The target is a type II toxin-antitoxin system VapC family toxin from Gemmatimonas sp.

Target sequence: MAPGSLHESQAHEQVWTVTRVVIDTGPLVALLNRRDRQHAWVREVLDAVEPPIFTCEAVVSEACFRLGRLDGGPDAALQLIASDVLKIDFRMLPETAAVEGLMRKFANVPMSLADACLVRMTELDA

Starting binder sequence: MSIEARPKRHPINDGDDYAVYVEVTKRDGGKITRIGILVELRNVTEEEVEEIMEALKEALEEALSQ

Predicted complex (target, then binder):
């Protein structure tokens, strides 16, 4: 009987962690474009985050548009979704009032509608 | 039980824009709950970035306190 039939490393790696990180268009584009000025920094941030990362359809649509200048750019974004690395779990319609409220709460800061949607996504999963 | 925030930022385009990551971690016994938001802020000053990061931190802390 081989001594290595029990894998000792499995007992050491059990961690009870629930992680939810949402991502905006800029960082998503940066993640998928190695030449983006933010690429290395975004990679460093996300290396500490276990997939999936979360976003909304508005972000994916904008990212695919911006990535259209790269061969295979939009395909890479879609592949992240297909592989469950990137997950879309936000529906705007039932959240419109809450998103509007968030935009009023942050009216004195330069945040976009997309930013408010992402904040709402973190509230829904908390 | 504890709640701790970890904000990070990265200036881009000669300090006209910033990439921002705000993460809040709740530790409750052996369970770790982590929520974070990774965004790009355009045409903002460093002072505005600080205000936005604080607002994001407060929103995430509030979400985890629910």
């Amino acid at each position: 009987m081989a001594p290595g039939s029990l894998h000792e490393s499995q007992a050491h790696e059990q961690v009870w962690t629930v992680t939810r990180v949402v991502i905006d268009t800029g960082p998503l584009v940066a993640l998928l474009n190695r030449r983006d000025r933010q690429h290395a920094w975004v990679r460093e941030v996300l290396d500490a985050v276990e997939p999936p990362i979360f976003t909304c359809e508005a972000v994916v649509s904008e990212a695919c548009f911006r990535l259209g200048r790269l061969d295979g750019g939009p395909d890479a974004a879609l592949q992240l979704i297909a592989s469950d690395v990137l997950k879309i779990d936000f529906r705007m319609l039932p959240e419109t009032a809450a998103v509007e409220g968030l935009m009023r709460k942050f009216a004195n800061v330069p945040m976009s509608l997309a930013d408010a949607c992402l904040v709402r996504m973190t509230e829904l999963d908390a | 039980m504890s709640i701790e925030a970890r904000p990070k930022r990265h200036p881009i385009n000669d300090g006209d824009d910033y990439a921002v990551y705000v993460e809040v971690t709740k530790r409750d016994g052996g369970k770790i709950t982590r929520i974070g938001i990774l965004v790009e802020l355009r045409n903002v000053t460093e002072e505005e970035v600080e205000e936005i990061m604080e607002a994001l931190k407060e929103a995430l802390e509030e979400a985890l306190s629910q």

All structures and outcomes described here were computed, and none was confirmed by experiment.

The first round made the replacements Ile32Leu, Leu38Ala and Ile52Leu in the starting binder. In its third strand, Ile32 had paired through backbone hydrogen bonds with the target's Trp16 and Val18, while Leu38 lay against the target's Ile23, Pro27, Trp41 and Leu46. Helical Ile52 had met the target's Val109 and Pro110. The set was predicted to weaken binding, and no reliable pose emerged. Shortening Leu38 may have left a hydrophobic cavity. The starting binder remained the parent, the best design so far, on which each round built.

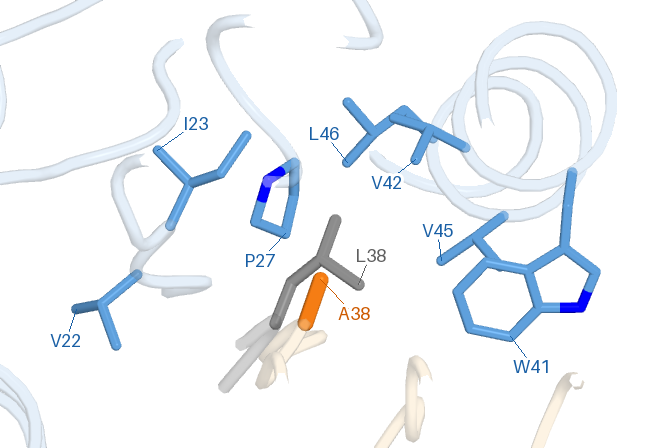
Leu38Ala is laid onto the parent's pose near Ile23, Pro27, Trp41 and Leu46, with the old side chain gray, the new one orange and target residues blue. The close-ups each come from a single predicted structure, whose polar contacts are dashed; only those that persist from model to model count as bonds in the text.

Round two combined Ile35Trp and Glu40Arg in the third strand. Ile35 had grazed the target's Arg20 and Thr122, and Glu40 had formed a salt bridge with the target's Arg66. The calculation strongly disfavored the pair, and could not place the binder with confidence. Repulsion from Arg66 or the bulk of tryptophan could have been responsible.

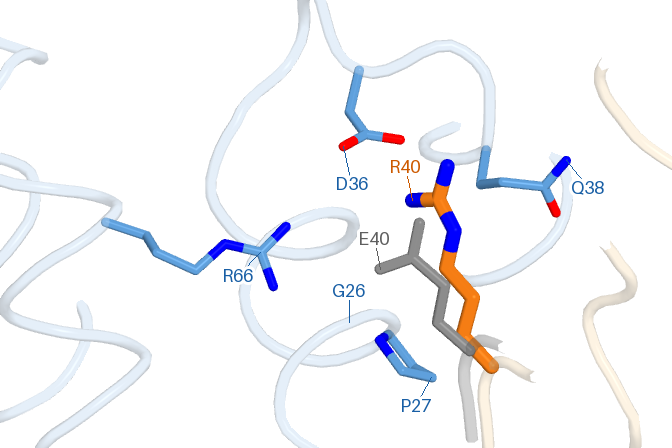
Glu40Arg is shown with the target's Gly26, Gln38 and Arg66.

Round three paired Ile35Arg, at that same lightly engaged position, with His10Asn, where the first-strand histidine had rested on the target's Trp41. This was predicted to be advantageous, and the variant became the parent. Asn10 still met Trp41, while Arg35 hydrogen-bonded to the target's backbone at Thr122 and Leu124 and formed a salt bridge with its Asp125. A long, positive side chain probably suited these oxygen atoms better than isoleucine, although neither replacement was tried alone.

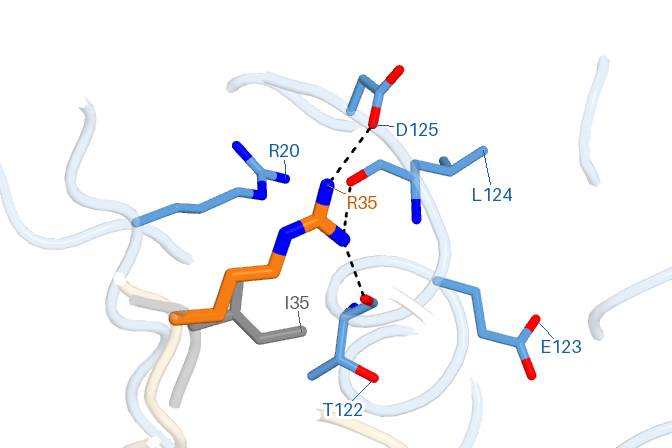
Ile35Arg is shown with the target's Arg20, Thr122, Leu124 and Asp125.

Lys8Tyr and Glu40Tyr followed in round four. First-strand Lys8 had brushed the target's Trp41 and Val45, and in this parent Glu40 lay against the target's Gly26. The pair was predicted to be tolerated, with no real gain, and was not kept. Tyr8 stayed peripheral, while Tyr40 spread across the target's Gly26, Pro27 and Gln38. There was apparently room for a ring here, but little reward for it.

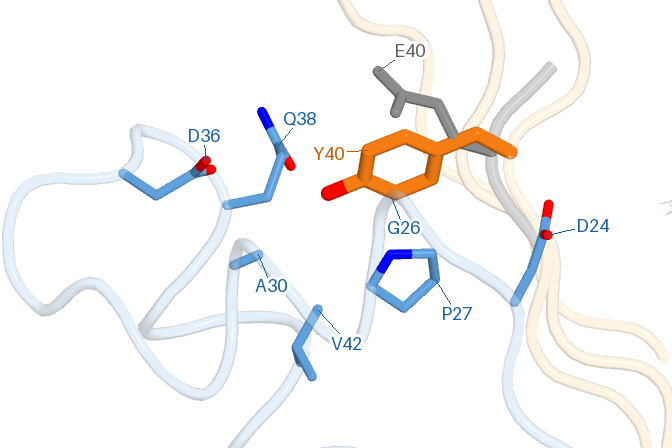
Glu40Tyr is shown with the target's Gly26, Pro27 and Gln38.

Round five introduced Asn13Tyr, Tyr21Pro and Ala63Pro. The loop residue Asn13 had hydrogen-bonded to the target's Arg37, second-strand Tyr21 had leaned on its Val45, and helical Ala63 had skimmed its Thr122. The combination was predicted to be very damaging and gave no dependable pose. Proline lacks a backbone amide hydrogen and could have disturbed both strand and helix.

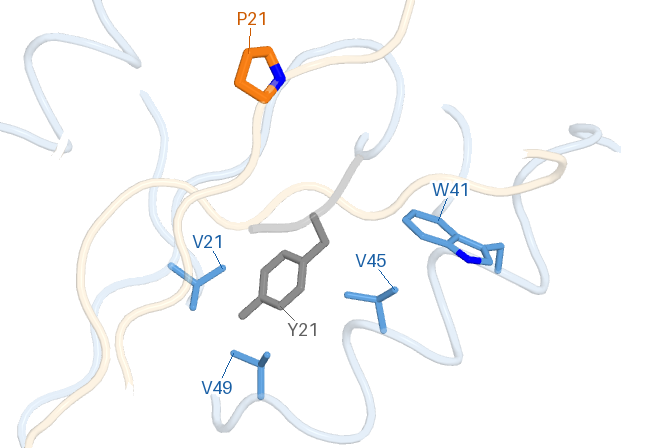
Tyr21Pro is laid onto the parent's pose near the target's Val21, Trp41 and Val45.

In round six, Lys8Phe and Tyr21Ile changed two binder residues near the target's Val45, which the lysine had grazed and the tyrosine had packed against. The variant was expected to be a much weaker binder, and its placement was uncertain. Since an aromatic ring had been tolerated at position 8, losing Tyr21 was the likelier cause. Isoleucine suits strands but may have lacked the necessary reach.

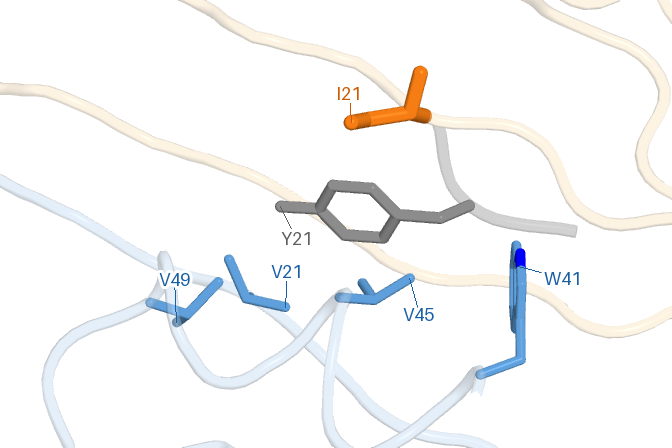
Tyr21Ile is laid onto the parent's pose near the target's Val21, Val45 and Val49.

Round seven brought Ile37Pro and Leu60Met. Both original residues had touched the target's Thr122, and third-strand Ile37 also met its Val22. Binding was predicted to weaken sharply, with no trustworthy pose. Proline probably distorted the strand that paired with the target, though the methionine's share was unknown.

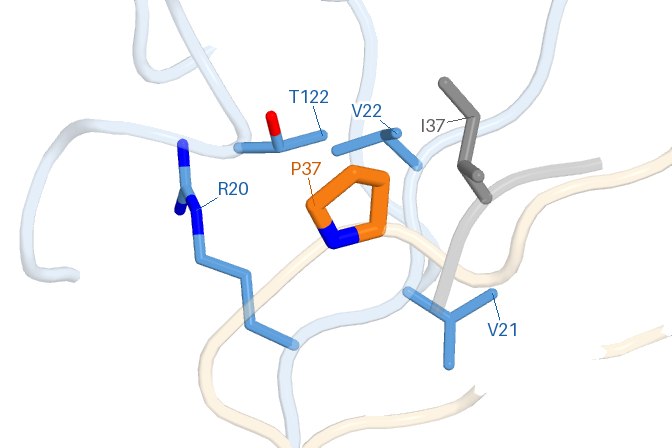
Ile37Pro is laid onto the parent's pose near the target's Val22 and Thr122.

Round eight tried Asn10Leu and Ile32Leu, whose original side chains had rested on the target's Trp41 and Thr17, respectively. The replacements were predicted to be harmless but no improvement, so the parent stood. Both leucines preserved those contacts, and the strand pairing held. Position 32 apparently accepted either isomer, suggesting that the loss in round one arose at binder position 38 or 52.

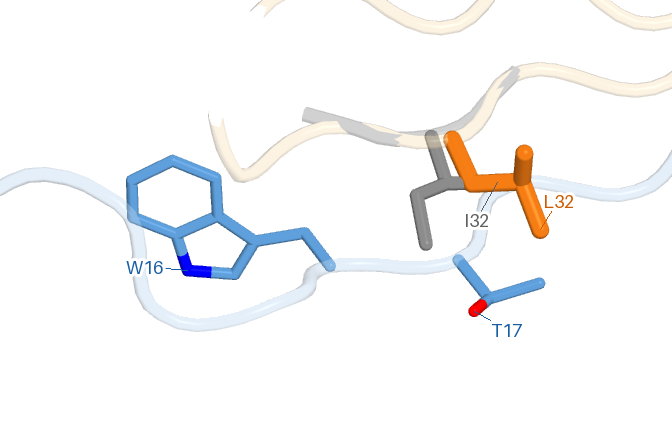
Ile32Leu is shown with the target's Trp16 and Thr17.

Round nine joined Lys8Glu, Ala19Phe and Ala63Val. Lys8 and Ala63 had been at the fringe of the interface, while second-strand Ala19 had touched the target's Trp41. The calculation strongly favored this variant, which became the parent. Phe19 nestled among the target's Gly26, Pro27, Ala30, Gln38, Trp41 and Val42. Val63 met the target's Glu123, and Glu8 remained marginal. The ring plausibly contributed most, by filling a largely nonpolar hollow that alanine had left open, although it was not tested separately.

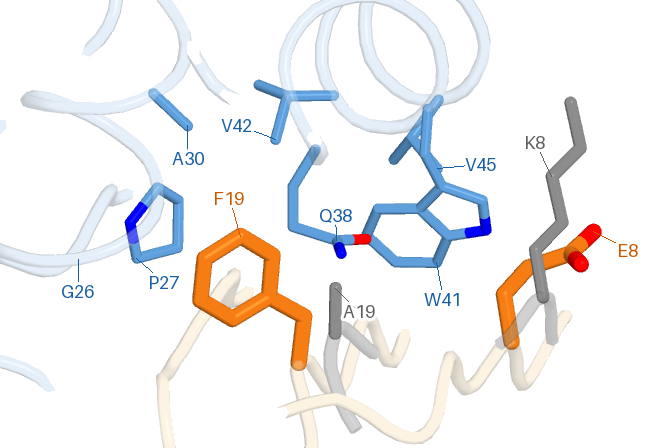
Ala19Phe and Lys8Glu are shown with the target's Pro27, Ala30, Gln38, Trp41, Val42 and Val45.

Round ten applied Phe19Ala and Arg35Ile, exchanging the ring in that hollow and the arginine that reached the target's backbone and Asp125. Together they were predicted to be very harmful. Ala19 retained only the target's Gln38 and Trp41, and Ile35 simply lay against its Thr122. This supported the value of the ring, the arginine or both, without separating them.

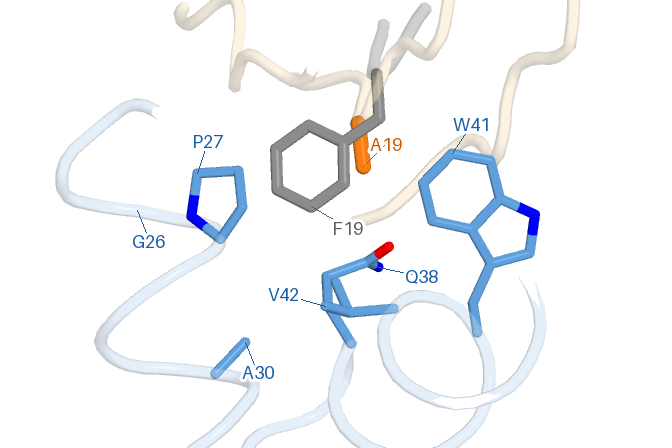
Phe19Ala is shown with the target's Gly26, Pro27, Ala30, Gln38, Trp41 and Val42.

Ile12Phe and Glu40Ala came in round eleven. First-strand Ile12 had packed against the target's Gln38, and Glu40 in this parent met its Gly26 and formed the salt bridge with Arg66. The pair was disfavored by the calculation. Phe12 hardly reached Gln38, and Ala40 kept only a backbone hydrogen bond to the target's Asp24. Given the earlier tolerance of Tyr40, lost packing may have mattered as much as lost charge.

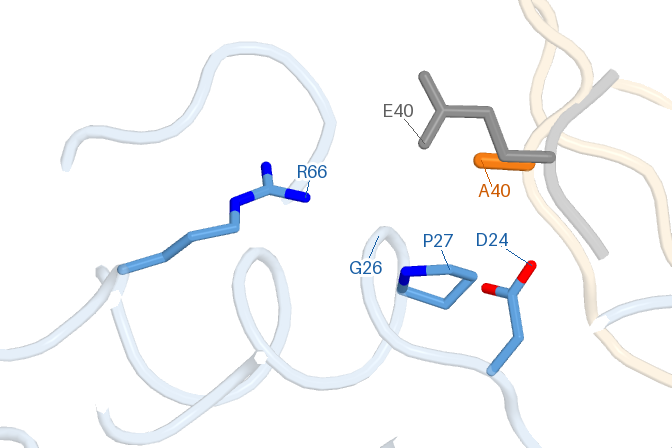
Glu40Ala is shown with the target's Asp24, Gly26 and Arg66.

Round twelve made Gly36Trp and Leu56Lys. Gly36 had paired with the target's backbone at Arg20 and Val22, and helical Leu56 had lightly touched its Val119. The result was expected to be a far weaker binder and had no credible pose. Tryptophan may have crowded the paired strands, and lysine may have disrupted the binder's own hydrophobic packing.

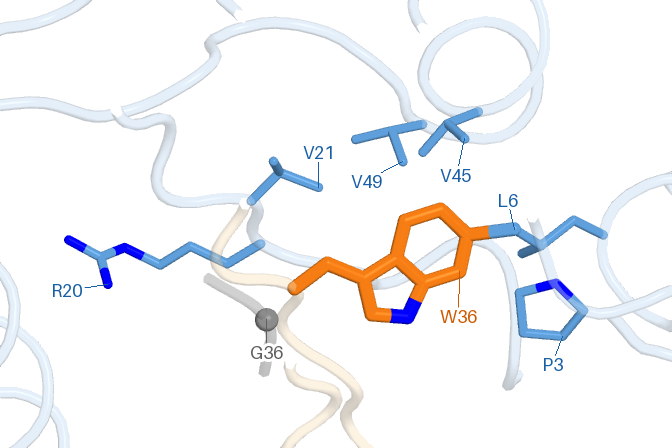
Gly36Trp is shown with the target's Arg20, Val21, Val45 and Val49.

In round thirteen, Ile37Lys accompanied Glu40Trp. Ile37 had sat among the target's Val22, Leu118, Val119 and Thr122, and Glu40 had engaged its Asp24, Gly26 and Arg66. The change was predicted to be severely damaging. The binder shifted, Lys37 made only glancing contacts, and Trp40 retained just Gly26. Placing a charge on a hydrophobic patch seemed the likelier fault, as position 40 had already accommodated a ring.

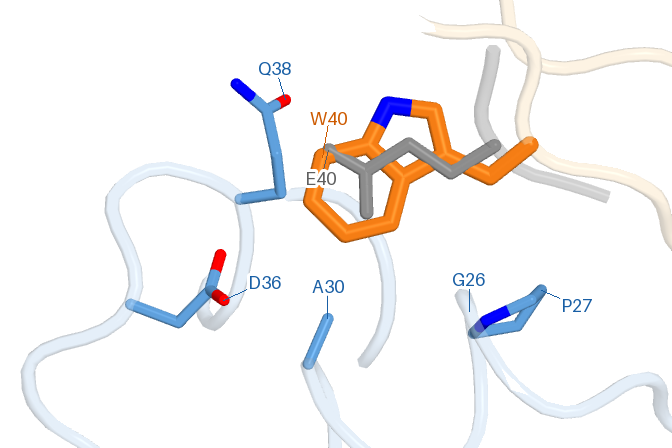
Glu40Trp is shown near the target's Gly26, Pro27 and Gln38, with the parent laid onto the variant's pose.

Round fourteen altered the binder's helix with Ala55Met and Ala59Val. Ala55 had touched the target's Phe106, whereas Ala59 had no consistent partner. These replacements were predicted to strengthen binding and were carried into a new parent. Met55 lay on Phe106, Val59 reached the target's Glu123, and the binder's Val44 gained contact with the target's Pro110. Larger nonpolar side chains probably closed gaps between the helix and the target.

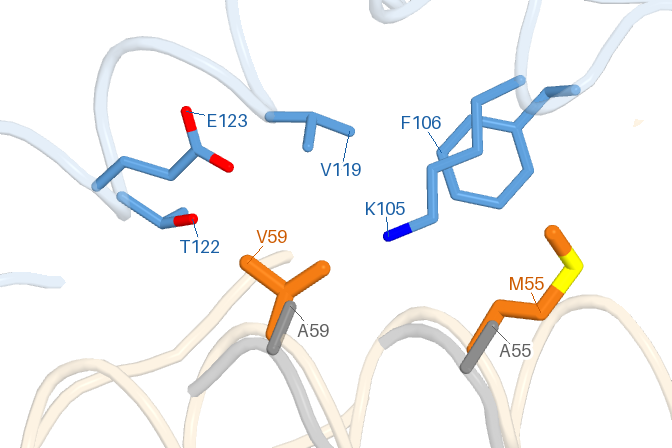
Ala55Met and Ala59Val are shown with the target's Phe106, Val119 and Glu123.

Round fifteen combined Ile12Asp, Ile32Val and Thr33Ser. Ile12 had met the target's Gln38, Ile32 had covered its Val15 and Thr17, and Thr33 had grazed its Val18. The calculation heavily disfavored the set. Asp12 lost steady contact, Val32 kept its backbone bonds but no packing, and Ser33 stayed marginal. Reduced nonpolar coverage at both isoleucine sites was a reasonable explanation.

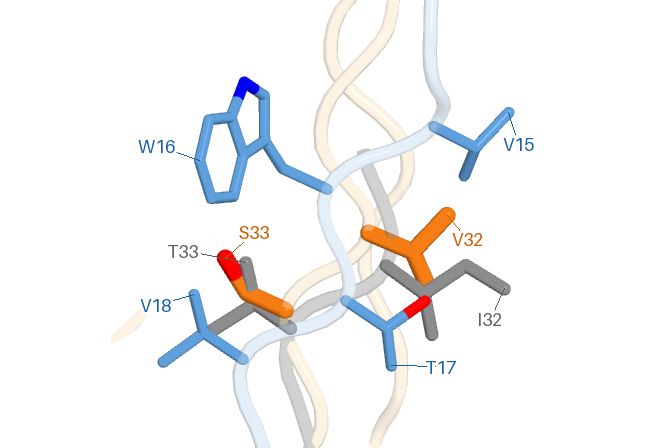
Ile32Val and Thr33Ser are shown with the target's Val15, Trp16, Thr17 and Val18.

Glu48Gln and Ile52Val, both helical, made up round sixteen. Glu48 had lacked a stable partner, and Ile52 had rested on the target's Val109. The pair was predicted to be tolerated, about level with the parent, and was not adopted. Gln48 hydrogen-bonded to the target's Asn108 backbone, and both new residues touched its Val109. Added contacts at this edge apparently counted for little, or offset the smaller valine.

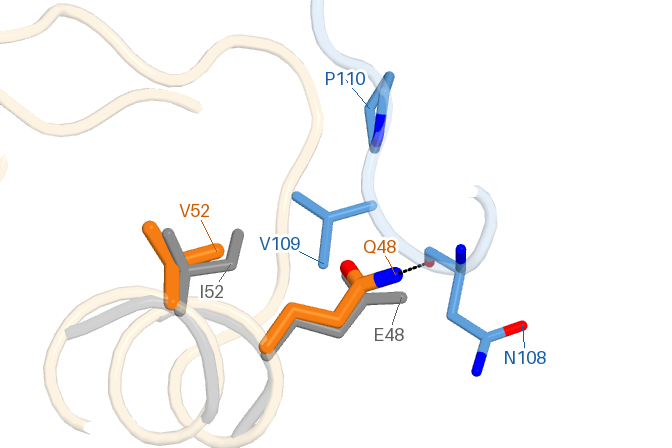
Glu48Gln and Ile52Val are shown with the target's Asn108, Val109 and Pro110.

Round seventeen used Glu23Tyr and Ile32Gly. Second-strand Glu23 had made no lasting target contact, while Ile32 had lain over the target's Val15 and Thr17. Binding was predicted to weaken greatly. Tyr23 found no partner, and Gly32 kept its backbone bonds but lost the packing. The binder's nearby Gly30 also lost its pairing with the target's Trp16, suggesting that added flexibility frayed this end of the strand.

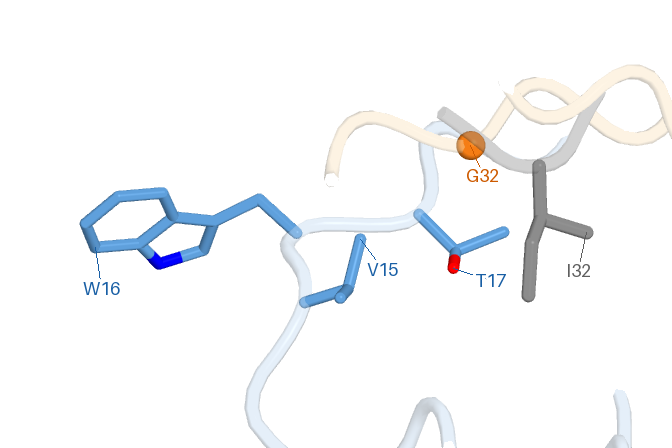
Ile32Gly is shown with the target's Val15, Trp16 and Thr17.

Round eighteen tested Glu8Asn and Glu48Leu. Glu8 had brushed the target's Trp41 and Val45, and Glu48 had no regular contact. The replacements were predicted to be very harmful, and the parent was retained. Asn8 lost touch with the target, Leu48 just reached its Val109, and the binder's Asn10 lost a hydrogen bond to the target's Gln38. These small changes did not explain so large an effect.

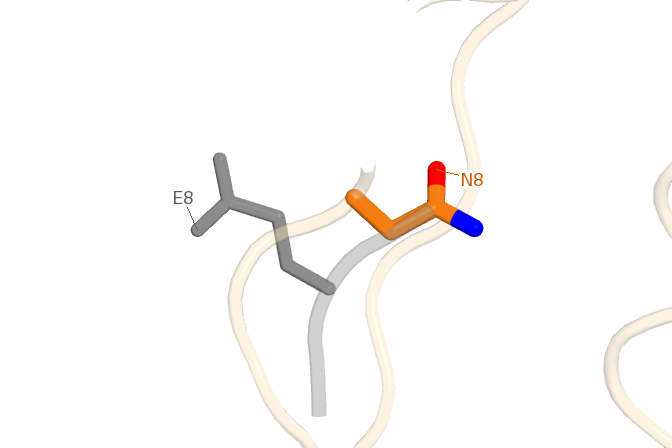
Glu8Asn is shown with the parent laid onto the variant's pose and no target residue near enough to be drawn.

The best design overall came from round fourteen and carried Lys8Glu, His10Asn, Ala19Phe, Ile35Arg, Ala55Met, Ala59Val and Ala63Val. It had a confidently modelled interface and was expected to be a much stronger binder than the starting design.

Final binder sequence: MSIEARPERNPINDGDDYFVYVEVTKRDGGKITRRGILVELRNVTEEEVEEIMEMLKEVLEEVLSQ

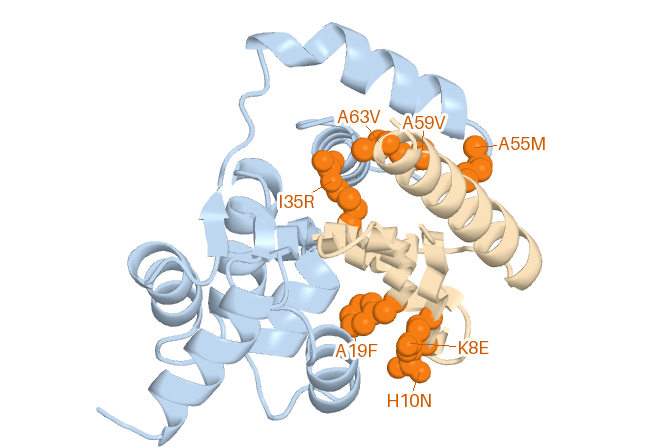
The final complex is shown with the target pale blue, the binder pale orange and side chains that differ from the start as orange spheres.

For this target, the predictions favored a binder whose third strand paired with the target's backbone from Trp16 to Asp24. Along that strand, the preferred designs had isoleucine or leucine at 32, arginine at 35 reaching the target's backbone at Thr122 and Leu124, glycine at 36, and sizeable aliphatic residues at 37 and 38. Glutamate at 40 faced the target's Arg66, though tyrosine was tolerated. Against the target helix bearing Gln38, Trp41 and Val45, the predictions favored binder residues Ile12, Phe19 and Tyr21, with the phenylalanine filling the hollow. On the binder's helix, they favored methionine at 55 against the target's Phe106 and valines at 59 and 63 against its Glu123.

Because replacements always came in groups, these individual preferences remained inferences. The predictions argued against proline in the strands or helix, bulk at 36, charge at 12 or 37, and smaller side chains at 19, 21, 32 or 38.